The target is an SH3 domain-containing protein from Neoheterodontei.

Target sequence: MFYEVPPPAKPVDNDLPEKYIYTVMSTHTYKGEDDDELSFDAHEVIYVIYYDDPDEQDPGWLMGVRKLDGQKGVFPENFTRKV

Starting minibinder sequence: SRLAILLLILAFLEAAMRAMKGIDTEGLEEIKVKYEARLWRSFRNKRKLIKEAKSEAEARRIAEDARKDAEEILEQFKKDLAEEKKESAKRRGQ

The predicted pose of the binder on its target:
């Protein structure tokens, strides 16, 4: 007789951030100007996430987390391409 | 209202964006990417100022500054593009 509970959930591969939506890759180096902006080199992976406060959403900007080091900030969407 | 003023500011930036998109960059897309982001940064900065504005008069002044910013960003885009087109044409020998 075999009756097993489902196995434990496996660890999430790549450690995606909370509120993850989709992934982009930068196409250009961007140097943030304000303290809430995310800087990155060209060809970096960035995980796009929901804003904590929807009233802070602005056209042309995304909120994201750099895969390399987990740093969070806003950045221009047109410096990136959805992958 | 603050919303009406924000929509006016957005209209200034969208007009500049439309003018920029109508200019053929001849493959010099990095310049367009840079200046499109500057337009969106200008809007973002003005939205933050409108959020903190203490009067309608202050909000209207912010909107006028946004109009000037949009015009200046568009003009700087045209200048930088013209310089890069000259340099590109010299390399092609045309």
């Amino acid at each position: 007789m075999f009756y097993e509970v489902p196995p434990p959930a496996k660890p999430v591969d790549n450690d995606l951030p909370e509120k993850y939506i989709y992934t982009v890759m930068s196409t250009h180096t961007y140097k943030g100007e304000d303290d809430d902006e995310l800087s990155f080199d060209a060809h970096e992976v960035i995980y796009v996430i929901y804003y904590d406060d929807p009233d802070e959403q602005d056209p042309g900007w995304l909120m994201g987390v750099r895969k390399l080091d987990g740093q969070k900030g806003v950045f221009p969407e047109n410096f990136t391409r959805k992958v | 209202s603050r919303l009406a003023i924000l929509l006016l500011i957005l209209a200034f930036l969208e007009a500049a964006m439309r003018a920029m998109k109508g200019i053929d960059t001849e493959g010099l897309e990095e310049i367009k990417v840079k200046y499109e982001a500057r337009l969106w940064r200008s809007f973002r900065n003005k939205r933050k100022l409108i959020k903190e504005a203490k009067s309608e008069a202050e909000a209207r002044r912010i909107a006028e500054d946004a109009r000037k910013d949009a015009e200046e960003i568009l003009e700087q885009f045209k200048k930088d593009l013209a310089e890069e087109k000259k340099e590109s044409a010299k390399r092609r020998g045309q």

Every structure here, and every gain, loss or lack of change in binding, was estimated by computation rather than measured.

The first design changed R to W at position 41, in the binder's second helix. The arginine had formed salt bridges with target E33 and E37, hydrogen-bonded to target Y30, and packed against target E33 and W61. The substitution was predicted to weaken binding greatly, and the starting design remained the parent. The variant could not be placed reliably on the target. Tryptophan offers a broad surface but no positive charge, so it probably could not replace arginine among these acidic side chains.

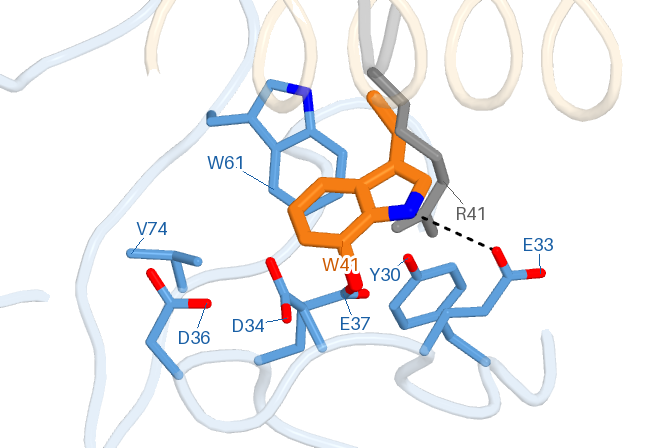
R to W at position 41, with the old side chain in gray, the new one in orange, and target residues, including Y30, E33, E37 and W61, in blue. The close-ups each come from a single predicted structure, whose polar contacts are dashed; the discussion ignores those that don't recur across predictions.

Next came W to F at position 40, where the binder's tryptophan lay against target P59 and G60 and made a backbone hydrogen bond to target W61. Predicted binding was about the same, and the parent was kept. The phenylalanine preserved those contacts and also packed against W61. Elsewhere, binder L13 reached target P59, while binder A37 lost touch with target F79. In this parent, a smaller aromatic ring seemed able to do much the same job.

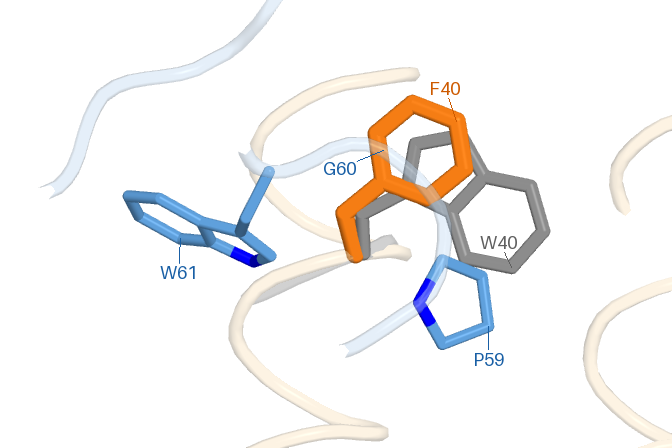
W to F at position 40, beside target P59, G60 and W61.

Binder K32, also in the second helix, had no lasting contact with the target. Changing K to L at position 32 put the design far behind in the prediction, and it was dropped. No dependable bound arrangement emerged, and the contacts do not explain the loss. One possibility is that trading a charged side chain for a greasy one disturbed the binder's own fold.

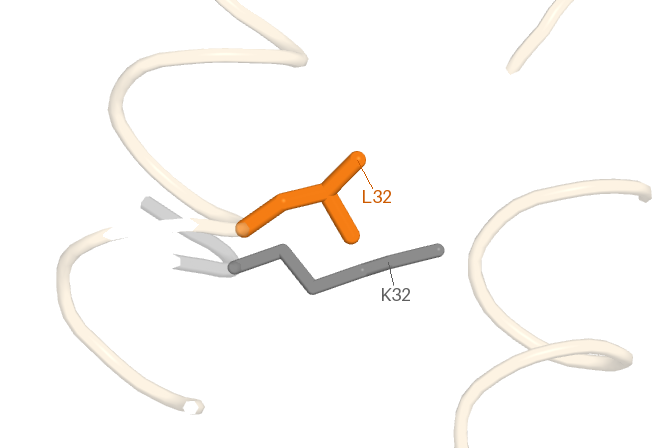
K to L at position 32, with no target residue near enough to show.

In the first helix, L to I at position 10 altered a residue that only grazed target P59. This was predicted to impair binding, so the leucine stayed. The isoleucine made no consistent contact with the target, although the loss of so faint a touch is a thin explanation. Its different shape may have fitted less well against the rest of the binder.

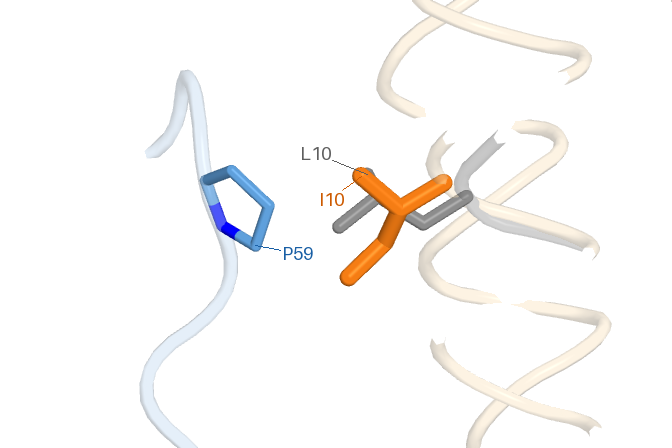
L to I at position 10, near target P59.

The substitution of R to A at position 44 removed a second-helix side chain that formed salt bridges with target D36 and D58 and rested against D58 and W61. The design came out far behind the parent in the prediction and was set aside. It had no well-defined position on the target. Alanine has neither the reach nor the charge to link the aspartates, and it probably left the target's tryptophan less covered too.

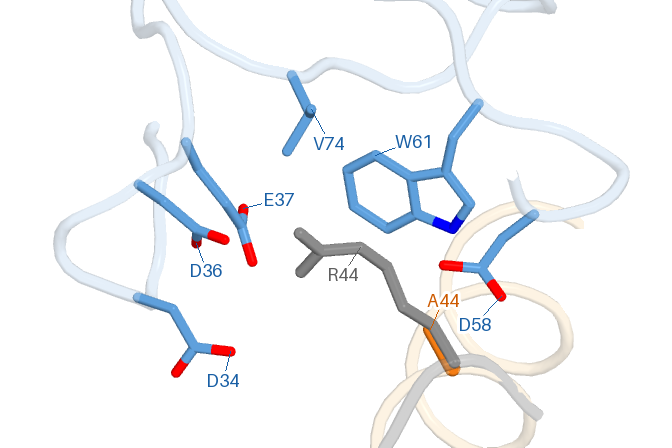
R to A at position 44, overlaid on the parent's pose, among target residues including D36, D58 and W61.

The following design changed A to F at position 66, a third-helix site with no regular target contact. It was predicted to improve binding and became the parent. The phenylalanine did not engage the target either, but binder W40 gained packing against target W61, P76 and E77. The larger side chain may have adjusted how the binder's helices fitted together, seating W40 more fully. A residue can thus influence an interface without being part of it.

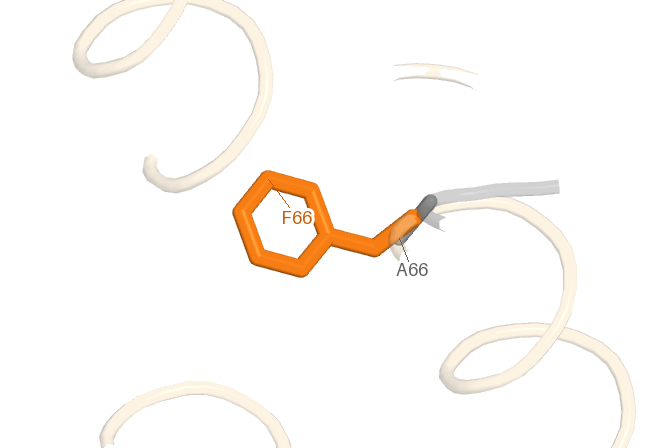
A to F at position 66, with no target residue within drawing distance.

In the new parent, binder W40 touched target P59, G60, W61, P76, E77 and N78 and retained its backbone hydrogen bond to W61. Changing W to M at position 40 was predicted to weaken binding sharply, and the substitution was not kept. Methionine held the hydrogen bond but packed only against G60 and W61. Binder V33 also lost its packing against target N78, as did binder A37 against target P76. A new salt bridge between binder R44 and target D34 evidently did not compensate. A slim, flexible chain probably could not cover the patch spanned by tryptophan's flat rings.

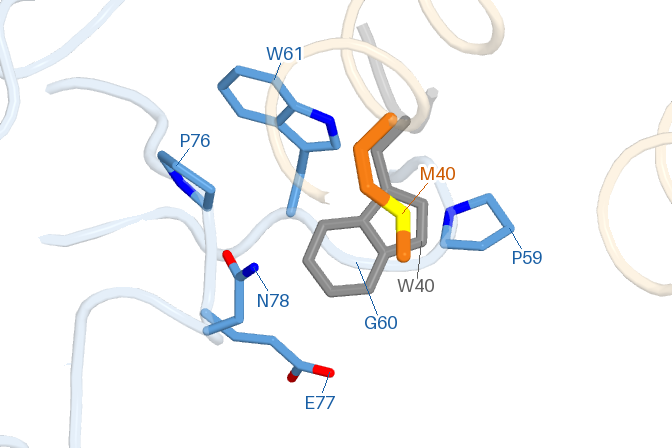
W to M at position 40, with target P59, G60, W61, P76, E77 and N78.

Another design replaced the same tryptophan, with its contacts around target W61 and P76, by changing W to N at position 40. It fell far behind in the prediction, leaving the parent in place. No reliable model of the complex resulted. Asparagine is small and polar, and so was likely a poor partner for a surface built largely from proline and tryptophan rings.

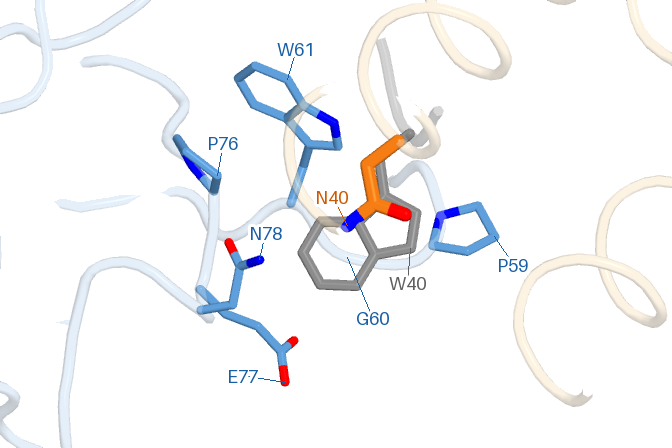
W to N at position 40, facing target P59 to W61 and P76 to N78.

The substitution of E to K at position 30 reversed the charge of a second-helix residue that just brushed target H28. It was predicted to impair binding severely and was discarded. The binder's placement became uncertain, which that light contact does not readily explain. Lysine may have been unfavorable beside the histidine, or may have upset charge interactions within the binder. Although the target site is rich in acidic residues, extra positive charge was evidently not welcome everywhere.

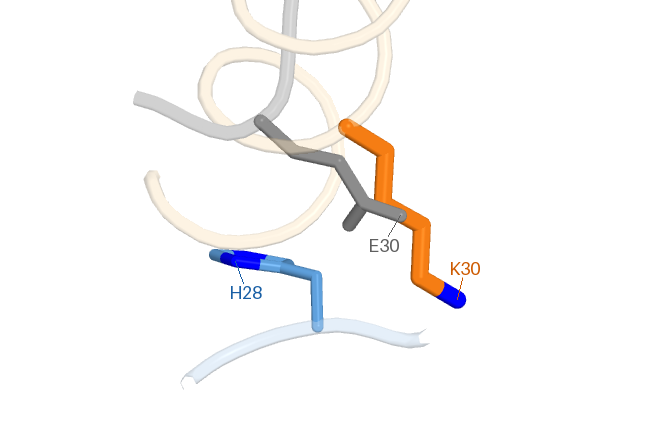
E to K at position 30, next to target H28.

One helical turn along, binder V33 packed against target H28, N78 and F79 and made a backbone hydrogen bond to N78. With V to L at position 33, the design came out ahead in the prediction and became the parent, now carrying both L33 and F66. Leucine kept the same partners. Farther along the helix, binder R41 gained packing against target D34, and binder N45 formed a hydrogen bond to that aspartate. The slightly larger hydrophobic side chain may have filled its site better and settled the helix closer to the acidic loop.

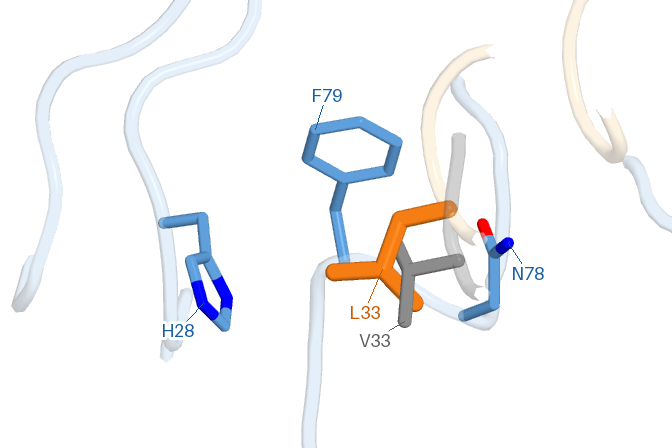
V to L at position 33, against target H28, N78 and F79.

The substitution of W to F at position 40 was then made in this parent, whose tryptophan spanned target P59 to W61 and P76 to N78. It was predicted to weaken binding greatly, and W40 was retained. Phenylalanine kept the backbone hydrogen bond but packed only against P59 and G60, and binder R41 and N45 lost their contacts with target D34. The same substitution had been neutral in the starting design, where tryptophan covered less of the target. Once W40 was more fully engaged, there was probably more to lose by shrinking it.

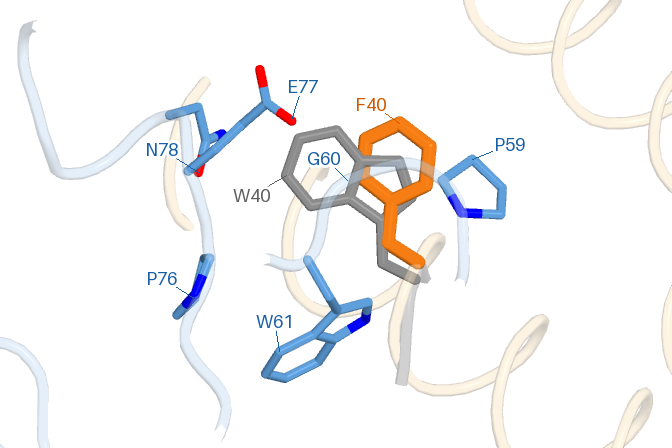
W to F at position 40, shown with target P59, G60, W61, P76, E77 and N78.

Binder E30 rested against target H28 in the parent when the next design changed E to H at position 30. The two came out about level in the prediction, so the glutamate stayed. The histidine only skimmed H28, and both the hydrogen bond from binder N45 to target D34 and a salt bridge from binder K48 to target D36 disappeared. A negative charge therefore seemed unnecessary at position 30, suggesting that the earlier setback came from introducing lysine more than from removing glutamate.

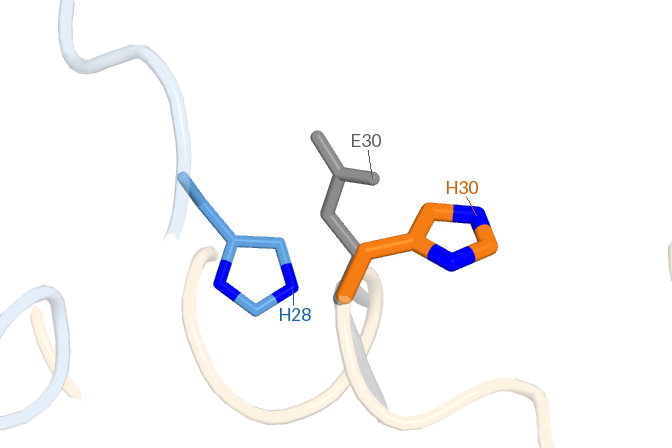
E to H at position 30, alongside target H28.

The substitution of R to M at position 41 replaced the arginine that paired with target E33 and E37, hydrogen-bonded to Y30, and lay against E33, D34 and W61. The prediction put this design far behind, and it was not carried forward. No convincing binding arrangement was found. Methionine is long and flexible like arginine, but uncharged. Taken with the tryptophan variant, this suggested that bulk alone was insufficient and that the site needed arginine's charged, hydrogen-bonding tip.

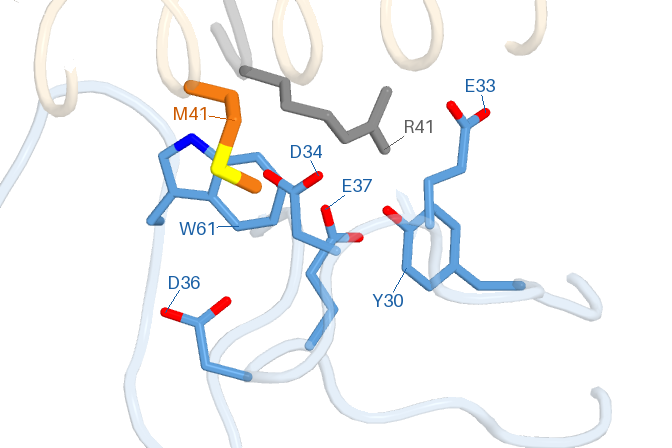
R to M at position 41, overlaid on the parent's pose, with target Y30, E33, D34, D36, E37 and W61.

Farther down the second helix, binder K48 formed a salt bridge with target D36. Changing K to R at position 48 left predicted binding essentially unchanged, and the parent stood. Arginine kept that bridge and added another to target E56, while binder R47 gained a hydrogen bond to the backbone of target Q57. Such polar contacts may bring little net benefit when they compete with water and restrain flexible side chains.

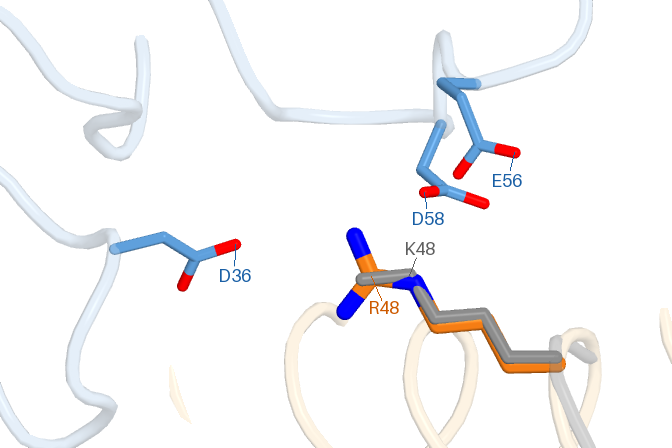
K to R at position 48, near target D36, E56 and D58.

Back in the first helix, L to V at position 10 shortened the side chain that lightly touched target P59. It was predicted neither to strengthen nor to weaken binding appreciably, and was not adopted. Valine, like isoleucine before it, had no persistent target contact. Losing the touch on P59 was therefore unlikely to account for the isoleucine result, though the two substitutions were made in different parents.

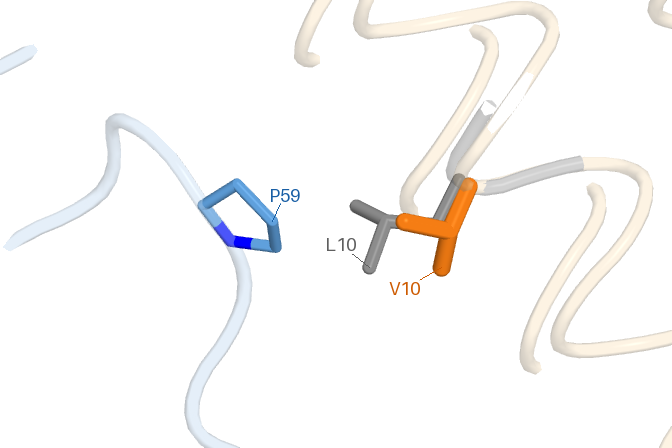
L to V at position 10, with target P59.

The substitution of L to I at position 33 changed the branching of the residue nestled against target H28, N78 and F79. This design roughly matched the parent in the prediction, and leucine was kept. Isoleucine preserved that packing and the backbone hydrogen bond to N78, although binder R41 no longer packed against target D34. Since both side chains are one carbon larger than valine, hydrophobic volume seemed to matter more here than exact shape.

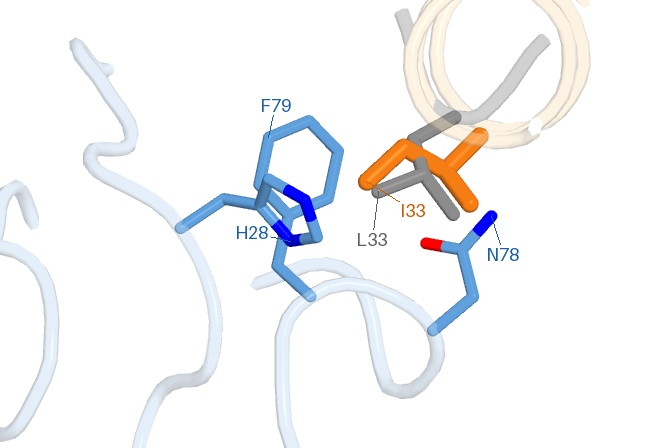
L to I at position 33, beside target H28, N78 and F79.

Binder F43, in the second helix, lay against target P59. Changing F to I at position 43 was predicted to impair binding heavily, so the parent was unchanged. Isoleucine made no sustained contact with the target, and binder W40 lost its packing against target P76, E77 and N78. Aromatic rings stack well on proline, and this one may also have helped hold W40 in place from a turn away.

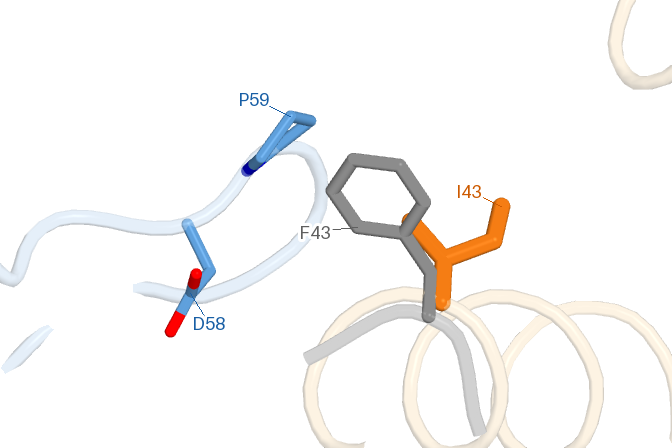
F to I at position 43, near target D58 and P59.

The substitution of W to M at position 40 was repeated with L33 now present, again replacing a tryptophan that reached from target P59, G60 and W61 across to P76, E77 and N78. The design came out far behind in the prediction and was rejected. As before, methionine retained only the backbone hydrogen bond and the packing against G60 and W61. Binder L33 also lost its backbone hydrogen bond to target N78, and binder R41 its packing against target D34. The better fit at position 33 apparently could not make up for the missing rings.

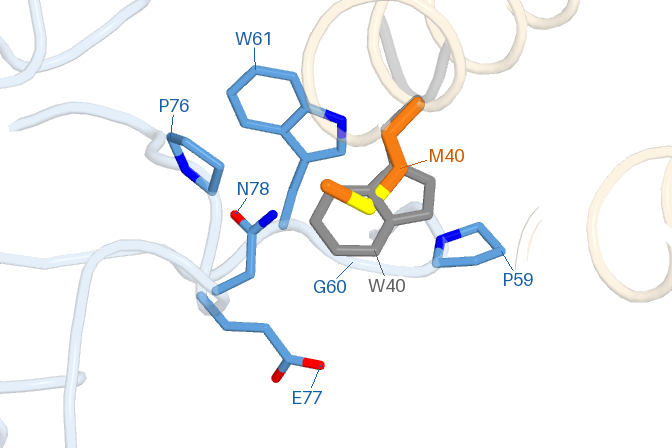
W to M at position 40 in the L33 parent, with target P59 to W61 and P76 to N78.

The best design overall combined A to F at position 66 with V to L at position 33. It came out far ahead of the starting design in the prediction, with a confidently modelled interface.

Final sequence: SRLAILLLILAFLEAAMRAMKGIDTEGLEEIKLKYEARLWRSFRNKRKLIKEAKSEAEARRIAEDFRKDAEEILEQFKKDLAEEKKESAKRRGQ

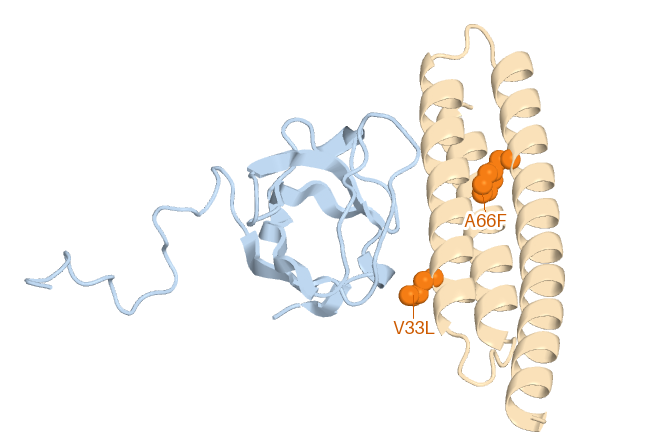
The whole final complex, with the target in pale blue, the binder in pale orange, and the substituted side chains L33 and F66 as orange spheres.

For this target, the predictions favored a helix presenting both hydrophobic and positively charged side chains. On the hydrophobic side, they favored tryptophan at binder position 40 to span the surface around target W61 and P76, phenylalanine at 43 against target P59, and leucine or isoleucine at 33 against target H28, N78 and F79. Phenylalanine at 66 appeared to support this packing indirectly. On the charged side, they favored arginine at binder position 41 for target Y30, E33 and E37, and at 44 for target D36 and D58. Binder R47 supplied further salt bridges but was never varied, and either lysine or arginine served at 48. The predictions argued against shrinking a fully seated W40, removing the ring at 43, or putting uncharged residues at 41 or 44. They also disfavored lysine at 30, leucine at 32 and, less strongly, isoleucine at 10, even though those binder positions had little or no contact with the target.